Recognition of a nucleotidyltransferase domain by a nanobody

The target is a polymerase beta nucleotidyltransferase domain-containing protein from Gammaproteobacteria, and the sequence used may be one domain of a longer chain.

Target: MIDLRDKDENAIIKIAIQTLGNNAEVWAYGSRVNGSSHDASDLDLVIKTPSNNPLLAEQLTKFKLGLQESNIPINVQSLDWNAIPENFKKNILMNYVVLIGGN

Starting nanobody: QVQLVESGGGLVQPGGSLRLSCVASGFTVRTYDMNWFRQAPGKEREFVAGVDALDGETYYADSVKGRFTVSRDDAKNTVYLQMNSLKPEDTGVYYCKRVARRGIPALWGQGTQVTVSS

The two are predicted to dock like this:
């Protein structure tokens, strides 16, 4: 489960569909997923695309802009899975929630 | 009633192979990210391998890359872990996990024991 308001979760999903299309999964991880969050905790997201169809910089920029223009009241960090260190990936894989997965 | 049941574990010599199965009931594995984890005695559970719902992309822990292969058989509603070139450090209880989705919590199997010893 994600410690996140339904309306914020719905907004993230809508923005993800509009900017990332059907080529991506969006994963939540960190304190809001592992039970250590509080109301001011960041929401940590990573965007995972197939290795043969990598995330374009334009897509990530549009996703972040959509979040910035929304009414989501918490800080949302968004990372490209392919741009983070392997040790960081290991930590994410321990506990994540799929918000958007390839409709 | 939703559940995951792992099988195929056992005792094997170093260098050997095993194929684990994870049979799902009450839901369709195709629509979820499905992961394998393992836990050695006295250690924390660690990620081993996974397959995504998007297009079947696979992921592996560095310690098993090139030796293990995760796969999915949609017709049998089953996820497999083919383990080759097994090492003593691969010993542990292997768990199948249905990764949490929006509004749907994670689901764990009961585990299957794998023991690699000379």
């Amino acid at each position: 489960m994600i410690d996140l308001r339904d309306k914020d979760e719905n907004a993230i999903i809508k923005i993800a569909i509009q900017t990332l299309g059907n080529n991506a999964e969006v994963w939540a991880y960190g304190s809001r997923v592992n039970g250590s969050s509080h109301d001011a905790s960041d929401l940590d997201l990573v965007i995972k695309t197939p290795s043969n169809n990598p995330l374009l910089a334009e897509q990530l920029t549009k996703f972040k802009l959509g979040l910035q223009e929304s009414n989501i009241p918490i800080n949302v960090q968004s990372l490209d899975w392919n741009a983070i260190p392997e040790n960081f990936k290991k930590n994410i894989l321990m506990n994540y929630v799929v918000l958007i997965g390839g409709n | 009633q939703v559940q995951l049941v792992e099988s195929g574990g056992g005792l094997v010599q170093p260098g050997g192979s095993l194929r684990l199965s994870c049979v799902a009931s009450g839901f369709t594995v195709r629509t979820y990210d499905m992961n394998w984890f393992r836990q050695a005695p006295g250690k924390e559970r660690e990620f081993v391998a996974g397959v995504d719902a998007l297009d079947g992309e696979t992921y592996y822990a560095d310690s098993v890359k090139g030796r293990f292969t995760v796969s999915r058989d949609d017709a049998k509603n089953t996820v497999y872990l083919q383990m080759n070139s097994l090492k003593p450090e691969d010993t542990g209880v292997y768990y199948c996990k249905r990764v949490a989705r929006r509004g749907i919590p994670a689901l764990w199997g009961q585990g299957t024991q794998v023991t690699v010893s000379s």

Residues are numbered sequentially along each chain, without an antibody numbering scheme. The site on the target includes strand residues E25, W27, K48 and V97 to L99, helical residues such as E9, L93 and M94, and loops that carry N23, P50 and Y96. The nanobody meets it with all three complementarity-determining regions (CDRs) and with framework residues F37 and F47.

None of these nanobodies has been made or assayed, and every structure and binding effect is a prediction. Each variant is built on the best design so far, the incumbent, and is compared with it.

The first variant combines N35V in CDR1 with A100Y in CDR3 and is predicted to bind far more weakly. In the starting design, N35 only grazes target L93 and Y96, while A100 rests on target V97 and forms a backbone hydrogen bond with V98. The variant yields no reliable model of the complex. A bulky ring may crowd this backbone pairing, but neither substitution can be blamed individually.

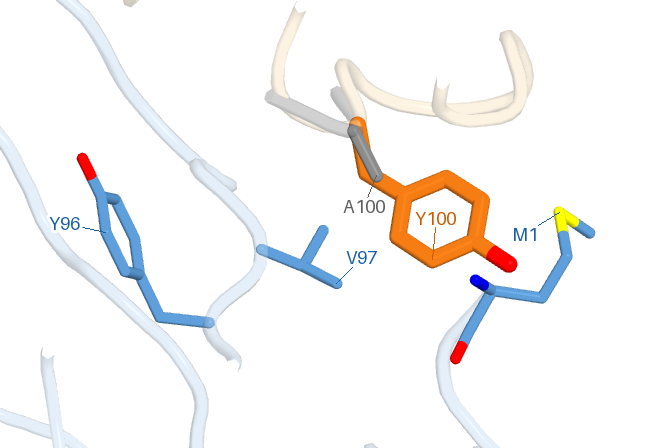
A100Y laid onto the starting pose near target M1, Y96 and V97, with the old side chain gray, the new one orange and target residues blue. Here and below, any dashes link polar atoms that lie close in one sampled model; the text counts only contacts that most of the models share.

With D55F in CDR2, the modelled interaction gets stronger. The aspartate lies against target P50, and the phenylalanine covers both P50 and N23. Nanobody L54 gives up its own contacts with those residues, while Y59 gains packing on target L93 and a hydrogen bond to Y96. An aromatic ring probably suits the nonpolar proline surface better than a carboxylate, which is costly to strip of water. This variant becomes the incumbent.

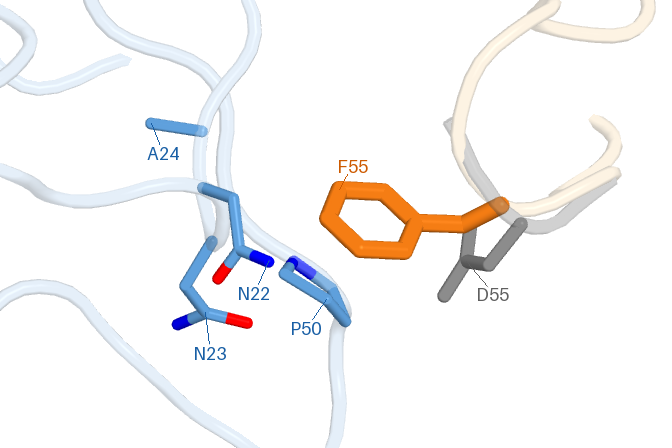
D55F beside target N22, N23, A24 and P50.

D33R in CDR1 is predicted to be strongly deleterious. D33 hydrogen-bonds to target Y96 and touches V98, but also lies near the like charge of target E25. Reversing the charge might seem helpful, yet no dependable pose emerges. A long, positive side chain may be hard to accommodate here.

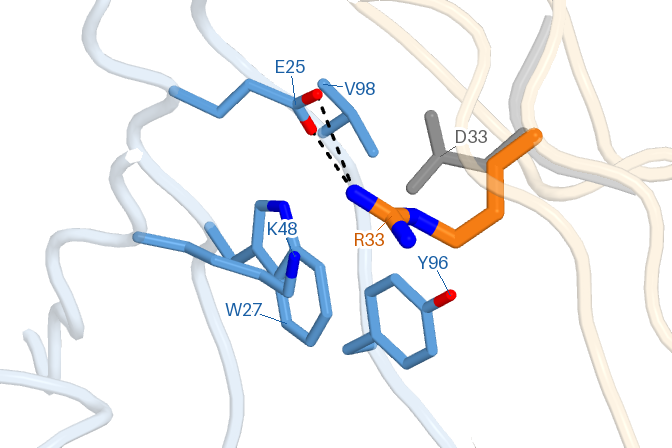
D33R with target E25, W27, K48, Y96 and V98.

Lengthening a CDR2 acid through D52E weakens the modelled interaction. In the incumbent, D52 forms a salt bridge with target K48 while sitting close to target E25. Glutamate keeps the bridge and now presses on E25. Its extra reach may place the negative charge less favorably, although the contacts alone do not establish this.

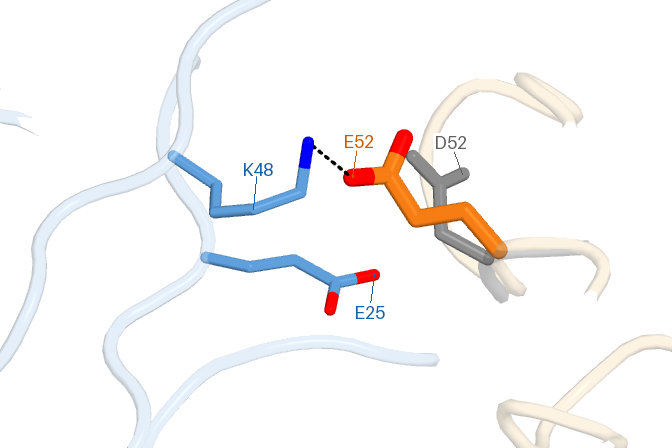
D52E with target E25 and K48.

T31H in CDR1 is predicted to be neutral. Threonine and histidine both lie against N103, the target's last residue, so the ring finds no new partner. The incumbent stays.

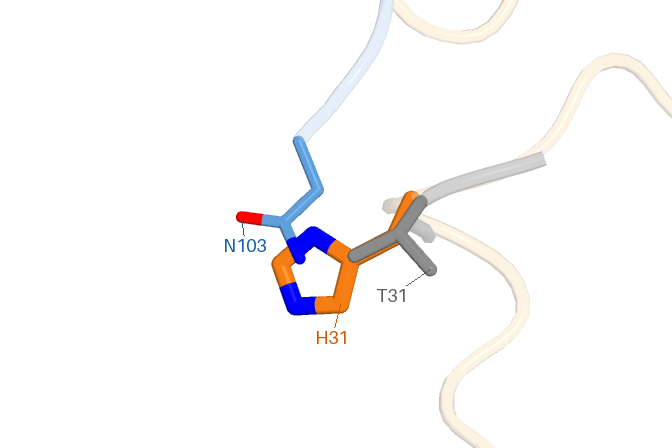
T31H next to target N103.

The D33T variant is predicted to bind more weakly. Threonine removes the charge near target E25, but it loses the hydrogen bond to target Y96 and scarcely reaches V98. Nanobody D52 and F55 come against E25, while A53 loses its backbone hydrogen bond to it. Whatever repulsion is relieved apparently fails to repay the lost contacts.

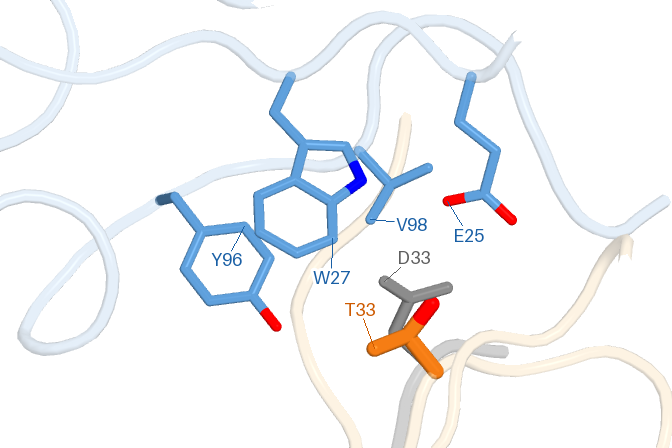
D33T with target E25, W27, Y96 and V98.

N35D is predicted to be deleterious. The incumbent's asparagine hydrogen-bonds to target Y96, and aspartate does too, but neighboring D33 loses its own bond to that tyrosine. Another carboxylate so close to D33 may disturb the local polar network.

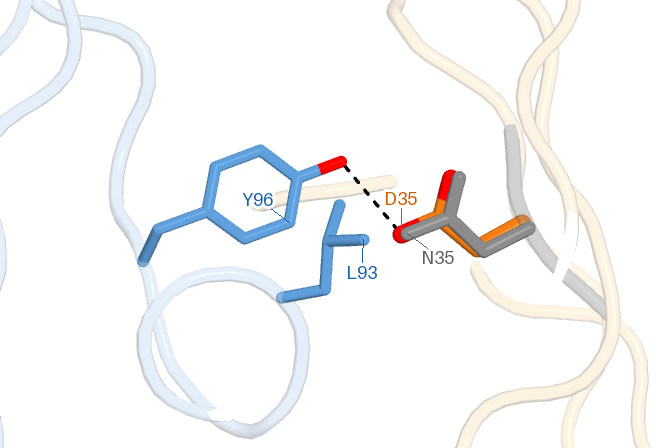
N35D near target L93 and Y96.

T31G leaves the modelled interaction essentially unchanged and is not carried forward. Glycine gives up the threonine's packing on target N103 and only brushes the end of that chain, while nanobody D33 gains contact with target Y96. Since both histidine and glycine are tolerated, the side chain at position 31 seems to contribute little.

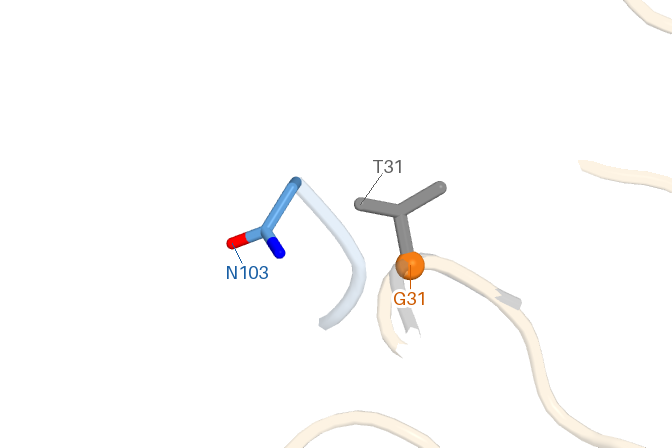
T31G next to target N103.

The D33E variant is predicted to bind about as tightly as the incumbent, which is retained. Glutamate stays near target E25 and against V98, and it trades the hydrogen bond to Y96 for packing on W27. That bond is therefore replaceable. Of the residues tried here, the acids fare best despite the nearby like charge, perhaps because their size and polarity fit the space.

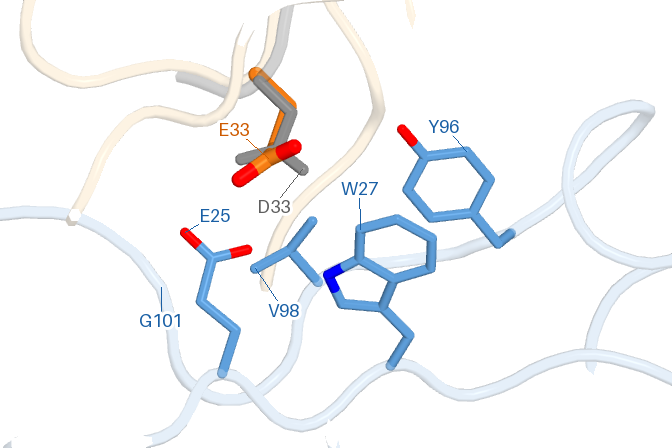
D33E with target E25, W27, Y96, V98 and G101.

Together, R101M and R102Y in CDR3 are predicted to be beneficial. R101 packs on target V98, which methionine only skims. R102 forms a salt bridge with target E9, hydrogen-bonds to N10 and touches I13. Tyrosine relinquishes these interactions, though it still lies against E9, and settles among target I2, L4, D6 and L99. It hydrogen-bonds to the D6 side chain and to the backbone of L4, R5 and D6, and the backbone pairing with V98 survives.

A ring that covers nonpolar residues while its hydroxyl finds polar partners can plausibly outweigh a salt bridge. The contacts point to tyrosine, but no variant separates its effect from that of methionine. Both substitutions pass into the new incumbent.

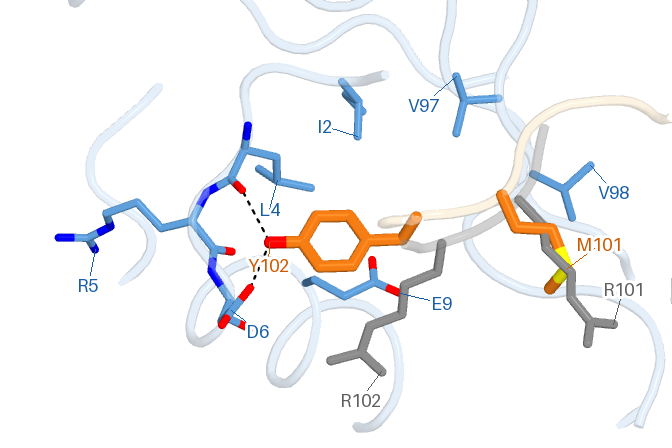
R102Y and R101M with target I2, L4, R5, D6, E9, V97 and V98.

When D52E is paired with F55V, the modelled interaction becomes much weaker. The incumbent's D52 bridges to target K48, and F55 spreads over target N23, A24 and P50. The variant cannot be placed with confidence. D52E is already unfavorable alone, and the smaller valine may add to the cost by covering less surface.

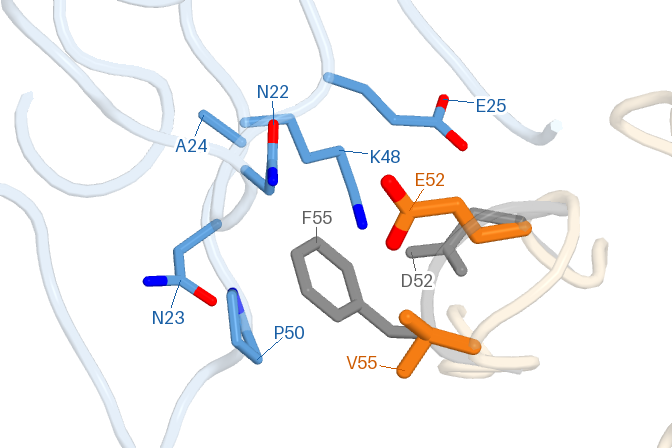
F55V and D52E laid onto the incumbent's pose, with target N22, N23, A24, E25, K48 and P50.

N35R is predicted to weaken binding greatly. Arginine keeps the hydrogen bond to target Y96 and adds packing against it. However, nanobody D33 loses contact with target V98, and D52 and A53 lose their packing and backbone bond, respectively, with target E25. The long side chain appears to displace its neighbors. Charges of both signs thus fare worse than the small neutral amide.

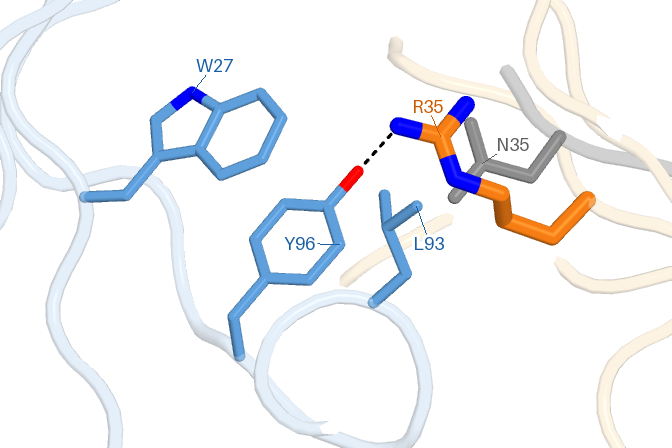
N35R with target W27, L93 and Y96.

A variant carrying T31V and Y102Q is predicted to bind much more weakly. It has no trustworthy pose in which to follow the former contacts of T31 with target N103, or of Y102 around target L4 and D6. Given the tolerance at position 31, loss of the aromatic ring is the likelier cause, though the pair does not prove it.

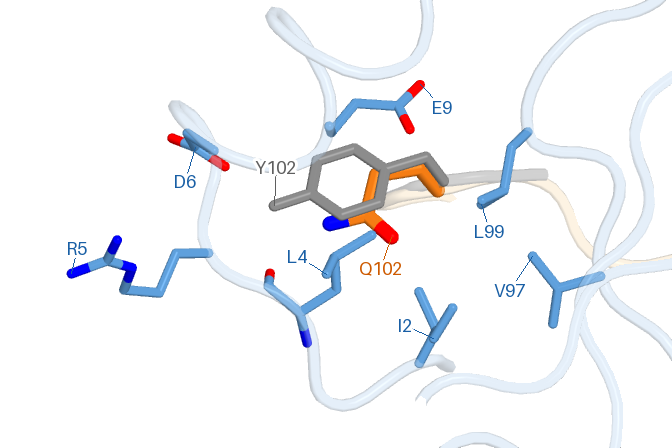
Y102Q laid onto the incumbent's pose, with target I2, L4, R5, D6, E9, V97 and L99.

The combination of D52E and Y59W in CDR2 is predicted to be highly deleterious. Y59 packs on target W27, K48 and L93 and hydrogen-bonds to Y96, whereas tryptophan retains only the W27 and K48 contacts. The salt bridge from position 52 to K48 disappears, as do the backbone bonds from nanobody A53 and L54 to target E25. Two enlarged side chains may push the loop out of place, but their shares are unresolved.

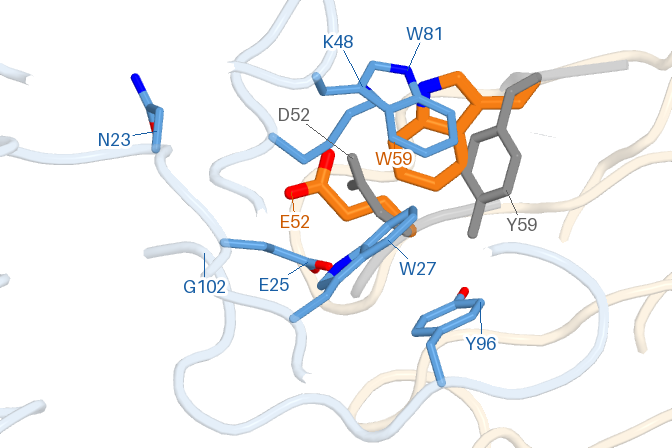
Y59W and D52E with target N23, E25, W27, K48, W81, Y96 and G102.

The Y59I variant is predicted to bind more tightly. Isoleucine gives up the tyrosine's contact with target W27 and its hydrogen bond to Y96, keeps K48 and L93, and reaches W81. Nanobody M101 also gains contact with target G102. A compact, branched hydrocarbon seems to fit this largely nonpolar patch better than the ring, and the variant takes over as incumbent.

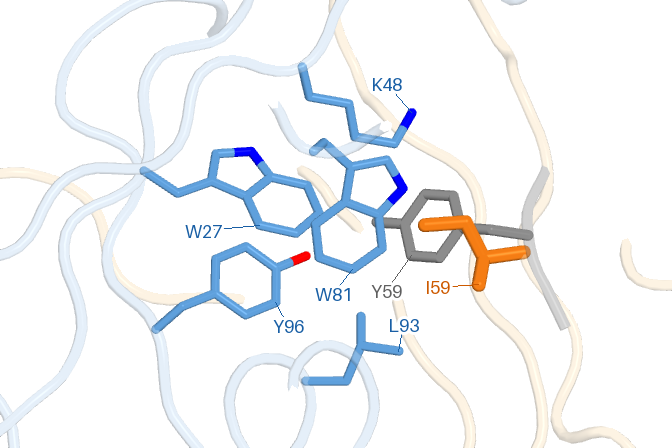
Y59I among target W27, K48, W81, L93 and Y96.

With D52S in CDR2 and I104T in CDR3, the modelled interaction gets weaker. Serine loses the salt bridge to target K48 and hardly meets E25. I104 has only a glancing contact with target N103, and threonine has no stable partner. The lost bridge is the more evident explanation, although the two substitutions are not separated.

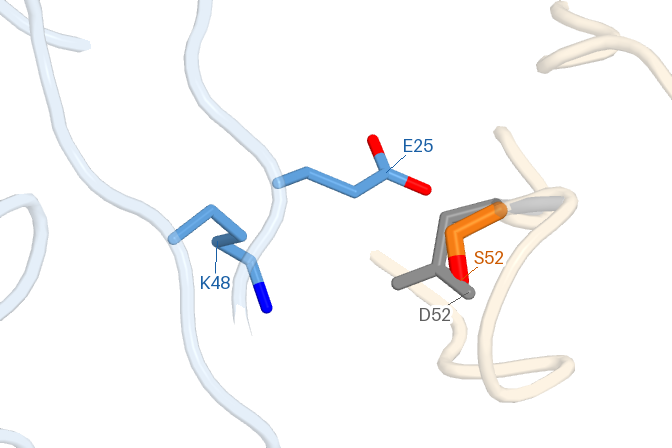
D52S with target E25 and K48.

D52Y is predicted to be deleterious. Tyrosine packs on target W27 and K48 in place of the aspartate's salt bridge, and nanobody E57 pairs with K48 instead. Elsewhere, N35 loses its hydrogen bond to target Y96, L54 its packing on target G101, and F55 its packing on target A24. No replacement tried matches aspartate, which suggests that both its charge and its short length matter.

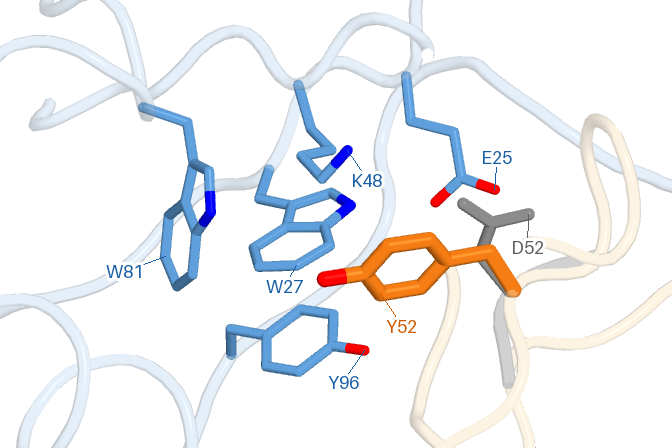
D52Y with target E25, W27, K48, W81 and Y96.

The best design overall carries D55F, Y59I, R101M and R102Y. It is predicted to bind far more tightly than the starting nanobody, and its interface is modelled with confidence.

Final nanobody: QVQLVESGGGLVQPGGSLRLSCVASGFTVRTYDMNWFRQAPGKEREFVAGVDALFGETIYADSVKGRFTVSRDDAKNTVYLQMNSLKPEDTGVYYCKRVAMYGIPALWGQGTQVTVSS

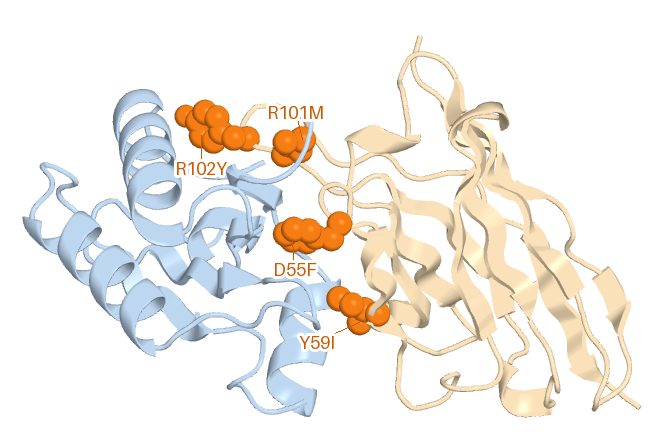
The final complex, with the target pale blue, the nanobody pale orange and the side chains that differ from the start as orange spheres.

Against this target, the predictions favor well-fitted nonpolar contacts around a conserved polar core. They favor an aromatic ring at nanobody position 55 over target P50 and N23, and a branched aliphatic side chain at 59 against target K48, W81 and L93. In CDR3 they favor tyrosine at 102, introduced with methionine at 101, lying among target I2, L4, D6 and L99. Backbone bonds from nanobody residues 100 and 102 to target V98, and from 53 and 54 to target E25, hold the loops in place, while framework F37 and F47 cover target M94 and L93.

In the polar core, the predictions prefer aspartate at 52 for target K48, a neutral asparagine at 35 for target Y96, and either acid at 33. Position 31 appears permissive. They disfavor arginine at 33 or 35, added negative charge at 35, larger side chains at 52, and giving up the acid at 33 or 52 merely because target E25 is close.